# Interface mutations in a minibinder against a MoaD/ThiS family protein

The target is a MoaD/ThiS family protein from a Candidatus Bathyarchaeota archaeon.

Target sequence: MRVKIRLLGVLRDAGGLKEMIIDAPDGSTVGSIIKQMMADDDAIRKALWDESVNSPIPNALIMLDGVEVNNLQGTKTPTQPNQELVLLSVVHGG

Starting binder sequence: MSKAEAKEKAYELIDEILKALQKLAKGDKKAEKKFYDAMEELEDLLRDLKASGEDFSKLINFIETAIKFQKKQFREIMEALQ

Predicted complex (target, then binder):
């Protein structure tokens, strides 16, 4: 199953890429796709991950096909083939 | 304008706004004008998409969500600087 990730802000600068494609098992959640992306790129992991809470930094916006995942099931939201996940971040945590 | 072109334009304007916010958070006050100028362009794009008569509903929702997020970040940054 393929999901496109679009990076904006700090995450684009860290990864050096505007977008990437993640090939993940069918039924993968938003959270598992983000973890796979971070496993593949250490600079993105360091920019995105808050070690103190074991989750993405609190000031990142995560949207699945234009819908903020907090209005869905959060990082447990299931994904479908060819969806687009957009990650926006202004700054690292404070 | 095609859906692909509109989407790419929106992404680049959002990225410019995020860069302006990052500079403001570091105390670069010149970035305030850059924030307003890029936000105005993004809001103009949103207005054009709503008026087009084509189904841009997913992109419109995405842009509206991004604007809300970026304006919230702007307010928080500017309050912290004052």
């Amino acid at each position: 199953m393929r999901v496109k990730i679009r990076l904006l802000g700090v995450l684009r600068d860290a990864g050096g890429l505007k977008e990437m494609i993640i090939d993940a098992p069918d039924g993968s959640t938003v959270g598992s796709i983000i973890k796979q992306m971070m496993a593949d790129d250490d600079a993105i992991r360091k920019a995105l991950w808050d070690e103190s809470v074991n989750s993405p930094i609190p000031n990142a916006l995560i949207m699945l096909d234009g819908v903020e995942v907090n209005n869905l099931q959060g990082t447990k939201t299931p994904t479908q083939p060819n969806q687009e996940l957009v990650l926006l971040s202004v700054v690292h945590g404070g | 304008m095609s859906k692909a072109e509109a989407k790419e334009k929106a992404y680049e304007l959002i990225d410019e706004i995020l860069k302006a916010l990052q500079k403001l958070a570091k105390g670069d006050k010149k970035a305030e004008k850059k924030f307003y100028d890029a936000m105005e362009e993004l809001e103009d794009l949103l207005r054009d998409l709503k008026a087009s008569g084509e189904d841009f509903s997913k992109l419109i929702n995405f842009i509206e969500t991004a604007i809300k997020f970026q304006k919230k970040q702007f307010r928080e940054i500017m309050e912290a600087l004052q």

All structures and changes in binding are computed predictions, not laboratory measurements.

## K7M+K19E+A25E

In binder helix 1, K7 forms a salt bridge with target E84, K19 grazes target D13, and A25 has no steady partner. The mutant scores below the starting design, which remains the baseline. E19 pairs with target R12 and E25 meets target V91 and H92, but binder positions 7 and 12 lose their salt bridges, perhaps outweighing these gains.

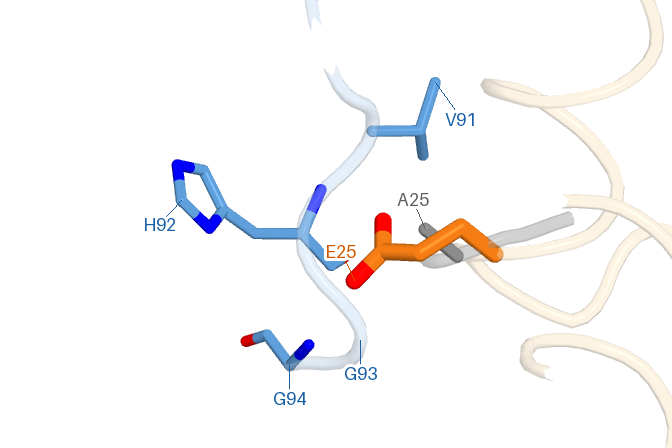
A25E beside target V91 and H92, with the old side chain gray, the new one orange and target residues blue. In every panel, a dashed line is a polar contact in that particular model; a bond that most other predictions lack is treated as absent in the text.

## A66L

Binder A66, in helix 3, lightly touches target L61 and L88. Predicted binding is weaker with leucine. It packs against both and target M63, but binder T65 loses target L61, suggesting that the added bulk disturbs neighboring packing.

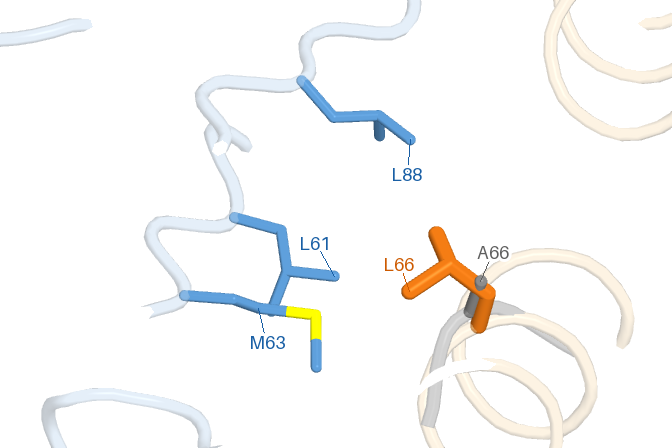
A66L with target L61, M63 and L88.

## L18E+T65K+A66M

Binder L18, in helix 1, rests on target L8, G9 and L88; T65 covers target L61 and M63, and A66 grazes target L61 and L88. Predicted affinity falls. E18 meets target L88 and V91, and M66 target L61 and L88, while K65 makes little contact. Placing charges on this nonpolar surface is plausibly costly, though no mutation is isolated.

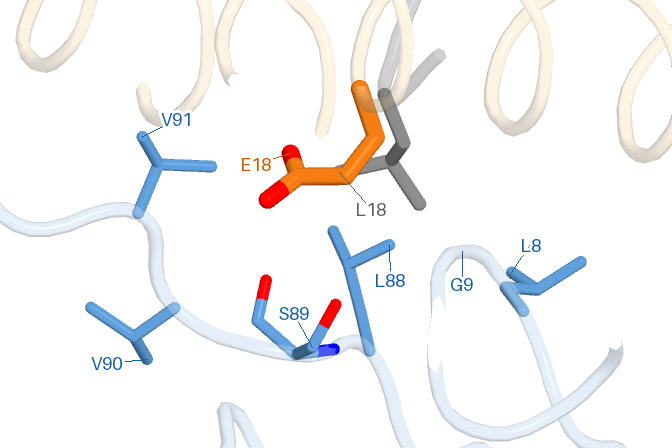
L18E with target L8, G9, L88 and V91.

## F69I

In helix 3, binder F69 lies against target N59 and L61. The mutant is less likely to bind, by the model. Isoleucine retains only target L61, probably because it lacks the ring's reach.

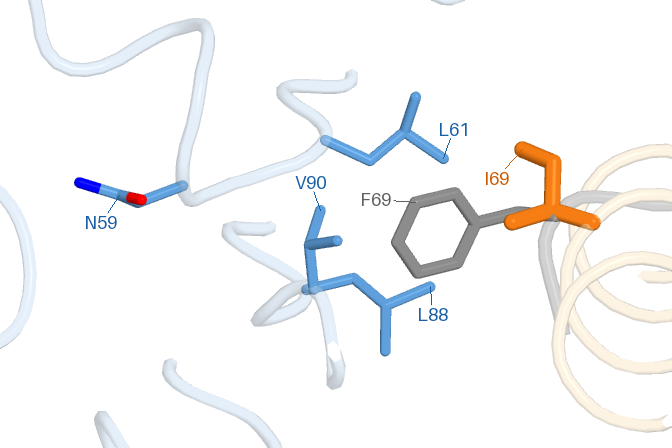
F69I with target N59 and L61.

## Q73I

Binder Q73, further along helix 3, contacts target V90. Predicted binding is essentially unchanged, and the baseline keeps glutamine. Isoleucine makes the same contact, so greater hydrophobicity seems to add little.

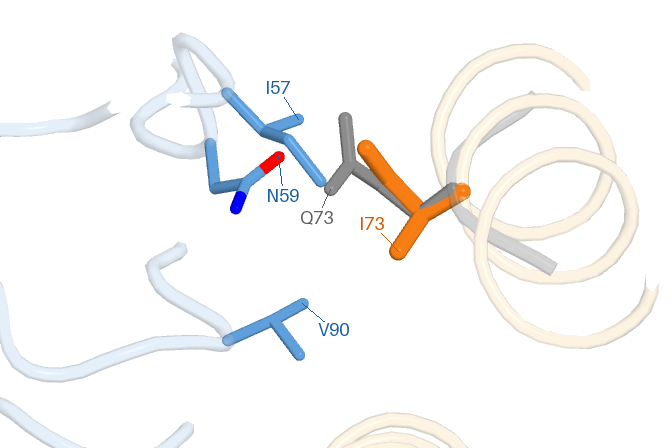
Q73I near target I57, N59 and V90.

## E12D

Binder E12, in helix 1, forms salt bridges with target R12 and K18. The mutant is inferior by the score. Aspartate only brushes target R12: it keeps the charge but, one methylene shorter, apparently cannot hold either bridge here.

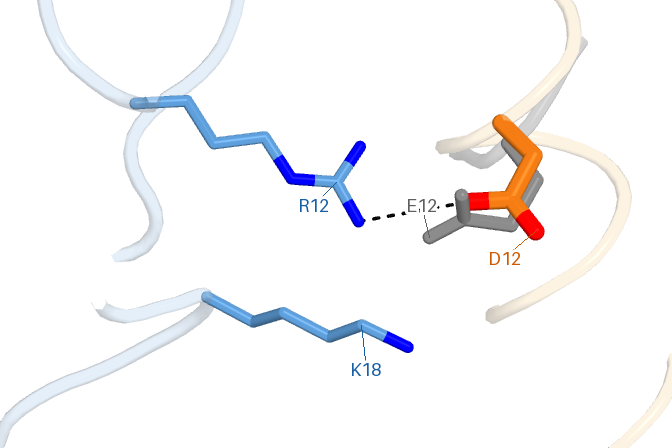
E12D with target R12 and K18.

## F62L

Binder F62, in helix 3, sits on target M63, G66 and V86. Predicted affinity rises, and this mutant becomes the baseline. Leucine keeps the same partners, while binder K58 gains a salt bridge to target D65 and binder F69 reaches target L88. The smaller side chain may let the helix settle better, although binder N61 loses its hydrogen bond to the target G66 backbone.

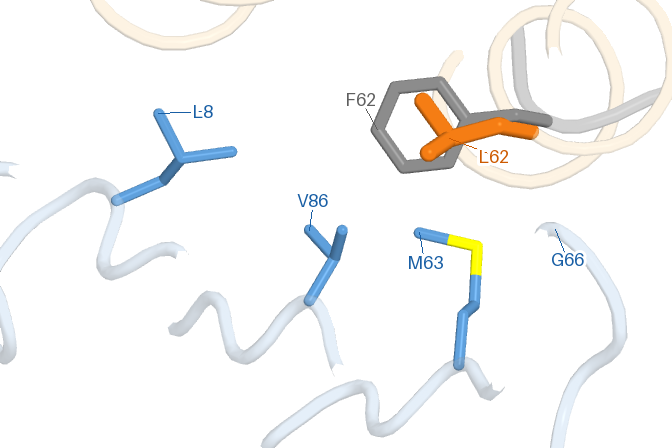
F62L with target M63, G66 and V86.

## F69I on the F62L background

Binder F69 now spans target N59, L61 and L88. With isoleucine, predicted binding is much weaker. Again only its contact with target L61 survives, and binder L21, L62 and T65 also lose packing, suggesting that the ring supports the surrounding interface.

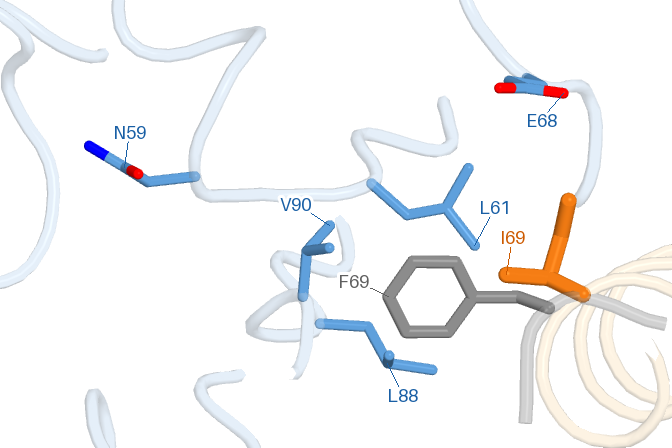
F69I with target N59, L61 and L88.

## K7Y+E12D+L18F

Binder K7 pairs with target E84, E12 with target R12 and K18, and L18 contacts target L8, G9, L88 and V90. The mutant scores above the baseline and replaces it, so these mutations join F62L.

F18 spreads over target G9, V10, L88, S89 and V91, and binder I14 gains target L8 and L88. D12 bridges to target R12, while Y7 hardly reaches target E84. The broad aromatic contact is a plausible cause, but this mutant alone cannot separate the contributions.

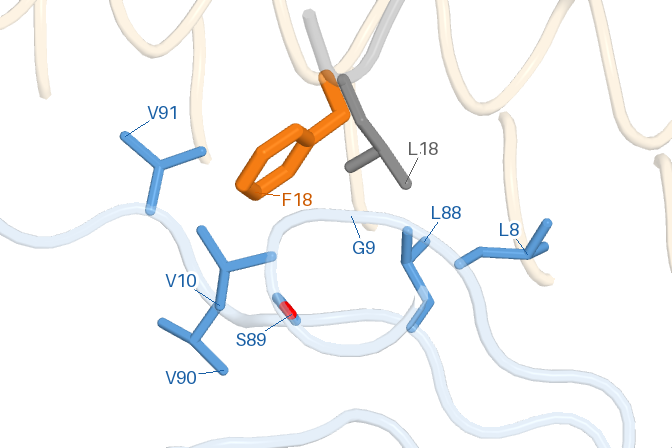
L18F with target G9, V10, L88, S89 and V91.

## Q22E

Binder Q22, in helix 1, only skims target V10 and V91. Predicted affinity falls sharply. Glutamate touches them just as lightly, and binder D15 loses packing against target R12. The contacts do not explain so large an effect; a charge beside two valines may be unfavorable.

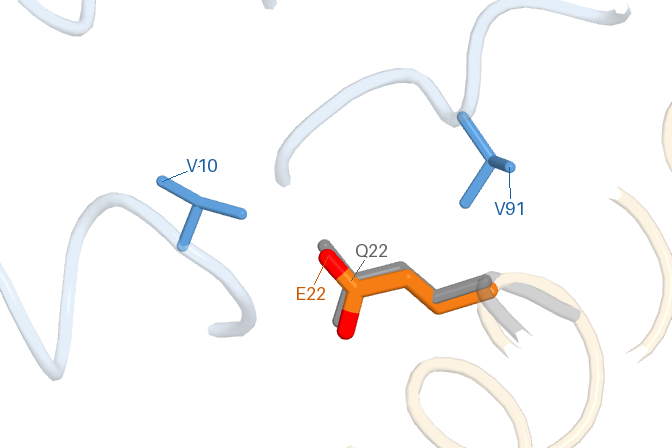
Q22E with target V10 and V91.

## Q22M+L62E+F69A

Binder Q22 skims target V10 and V91, L62 contacts target M63 and V86, and F69 covers target L61, L88 and V90. By the model, the mutant is far less likely to bind. M22 gains packing on target V91, but E62 puts a charge against target M63 and A69 scarcely touches the target. Lost hydrophobic coverage probably contributes, as may the lost polar links of binder E8 and Y11.

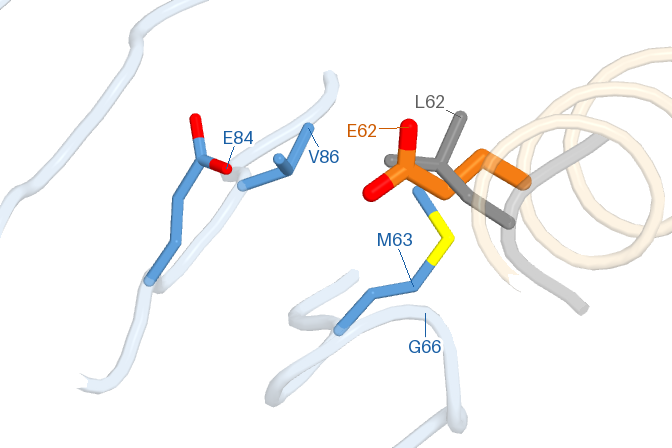
L62E with target M63, G66 and V86.

## L62H

The baseline's L62 lies on target M63 and V86. Histidine scores below it. The ring keeps both partners, adds target D65 and hydrogen-bonds to the target G66 backbone, yet binder T65 and F69 lose packing. A polar ring may suit this patch less well despite its extra contacts.

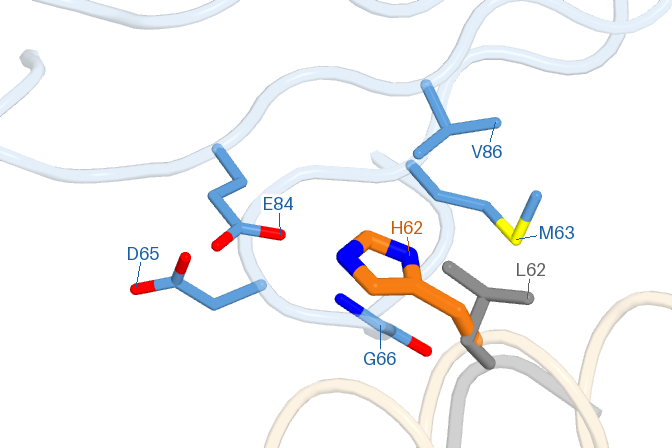
L62H with target M63, D65, G66 and V86.

## E8R+Y11V+F69L

In helix 1, binder E8 pairs with target R6, while Y11 rests on target R6 and L8 and hydrogen-bonds to target E84. Binder F69 covers target L61, L88 and V90. Predicted binding is far weaker, and the mutant cannot be placed reliably. Repulsion from target R6 and the removal of two aromatic rings are possible causes.

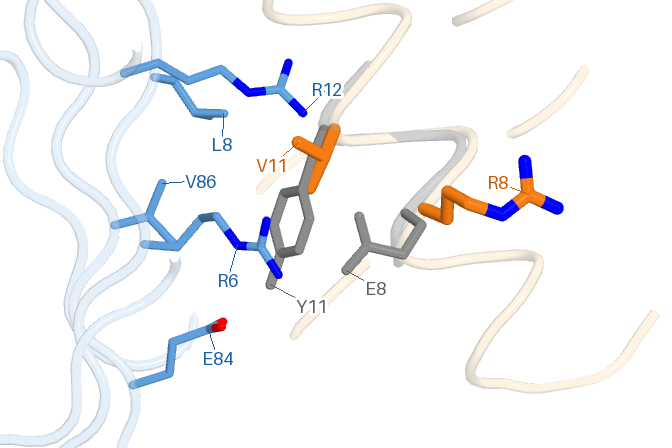
Y11V and E8R, laid onto the baseline's pose, near target R6, L8 and E84.

## E8R+L62Y+I77V

Binder E8 bridges to target R6, L62 meets target M63 and V86, and I77, in helix 3, touches target V91. The mutant is greatly inferior by the score, and its position is uncertain. Charge reversal is again a suspect, but a bulky tyrosine or shortened I77 could also matter.

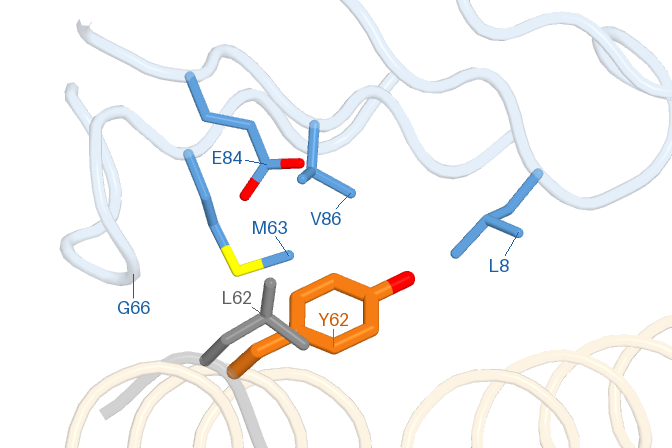
L62Y with target M63, G66 and V86.

## Q73M

Binder Q73 now packs against target V91 and hydrogen-bonds to its backbone. Predicted affinity falls steeply, with no dependable binding geometry. Methionine cannot replace the amide's hydrogen bonding. This may explain the contrast with Q73I, which is tolerated in a background lacking that bond.

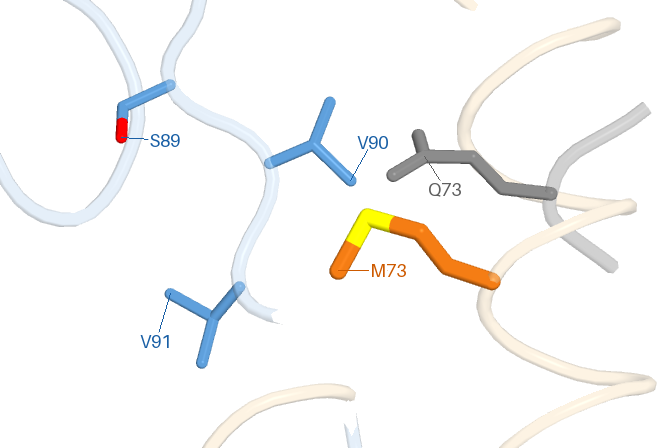
Q73M with target S89, V90 and V91.

## Y11I+I14Q+D15W

Along binder helix 1, Y11 engages target R6, L8 and E84, and I14 contacts target L8 and L88. Binder D15 pairs with target R12 and hydrogen-bonds to the target G9 backbone. The mutant scores far below the baseline. No trustworthy arrangement emerges, perhaps because polar anchors and hydrophobic packing are removed together.

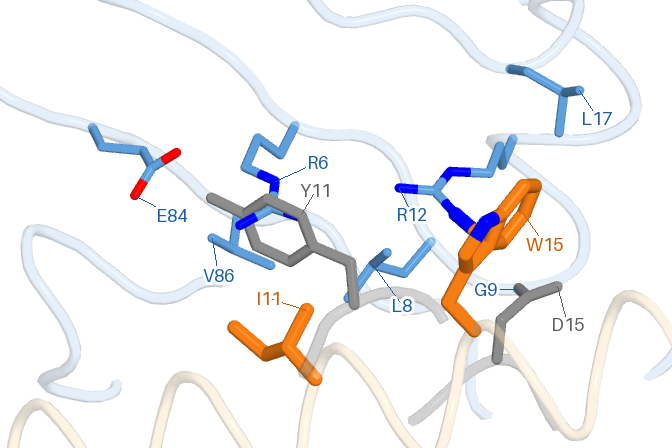
Y11I and D15W with target R6, L8, G9, R12 and E84.

## F18L

Binder F18 covers target G9, V10, L88, S89 and V91. Restoring leucine makes predicted binding much weaker. L18 returns to target L8, G9, L88 and V90, while binder I14 loses its packing and L21 shifts from target V91 to V90. The reversion isolates phenylalanine as important in this background, probably through both its reach and its effect on neighbors.

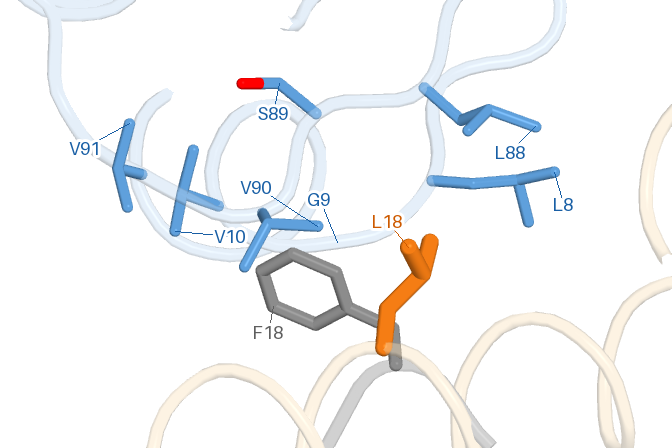
F18L with target L8, G9, L88, V90 and V91.

## L21F+Q22V+K58E

Binder L21 touches target V91, Q22 grazes target V10 and V91, and K58, in helix 3, pairs with target D65. The model finds the mutant much less likely to bind and leaves its placement unresolved. E58 may repel target D65, and F21 may crowd target V91, but neither is tested alone.

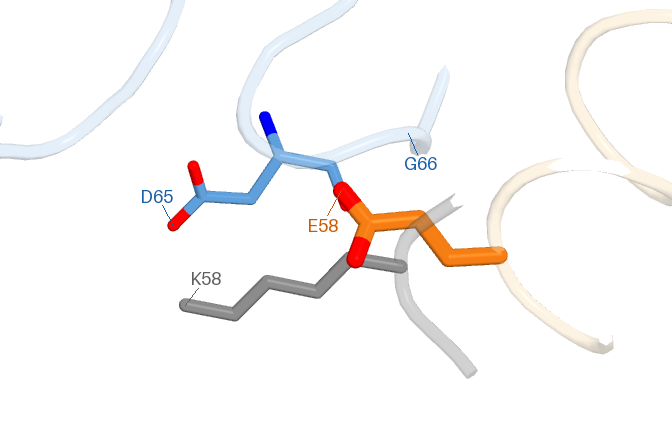
K58E with target D65 and G66.

## The resulting design

The best design is K7Y+E12D+L18F+F62L, which scores far above the start and has a confidently predicted interface.

Final binder sequence: MSKAEAYEKAYDLIDEIFKALQKLAKGDKKAEKKFYDAMEELEDLLRDLKASGEDFSKLINLIETAIKFQKKQFREIMEALQ

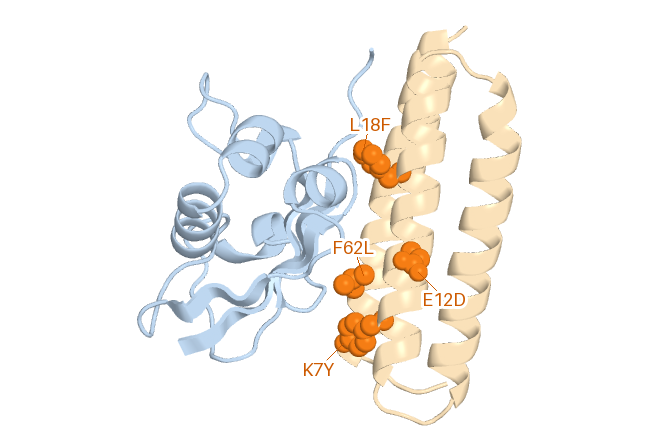
The final complex, with the target pale blue, the binder pale orange and the mutated side chains as orange spheres.

## What the target wants from a binder

The predictions favor a hydrophobic center supplied by helices 1 and 3. Phenylalanines at binder positions 18 and 69 cover the surface around target L88, supported by binder I14, L21 and I77. At binder position 62, leucine suits target M63 and V86 better than phenylalanine or histidine, and at position 66 alanine is preferred to leucine.

Around this center, the favored design matches charges: binder E8 with target R6, D12 and D15 with target R12, and K58 with target D65. Binder Y11 hydrogen-bonds to target E84, and Q73 to the target V91 backbone. Evidence for binder positions 8, 11, 14, 15, 21, 58 and 77 comes only from contacts and combined mutations, so it is less certain.

The predictions argue against shrinking either central phenylalanine, placing a negative charge at binder position 22, removing the amide of binder Q73 once it is hydrogen-bonded and, more tentatively, reversing paired charges. Added contacts do not reliably strengthen predicted binding when neighboring residues lose theirs.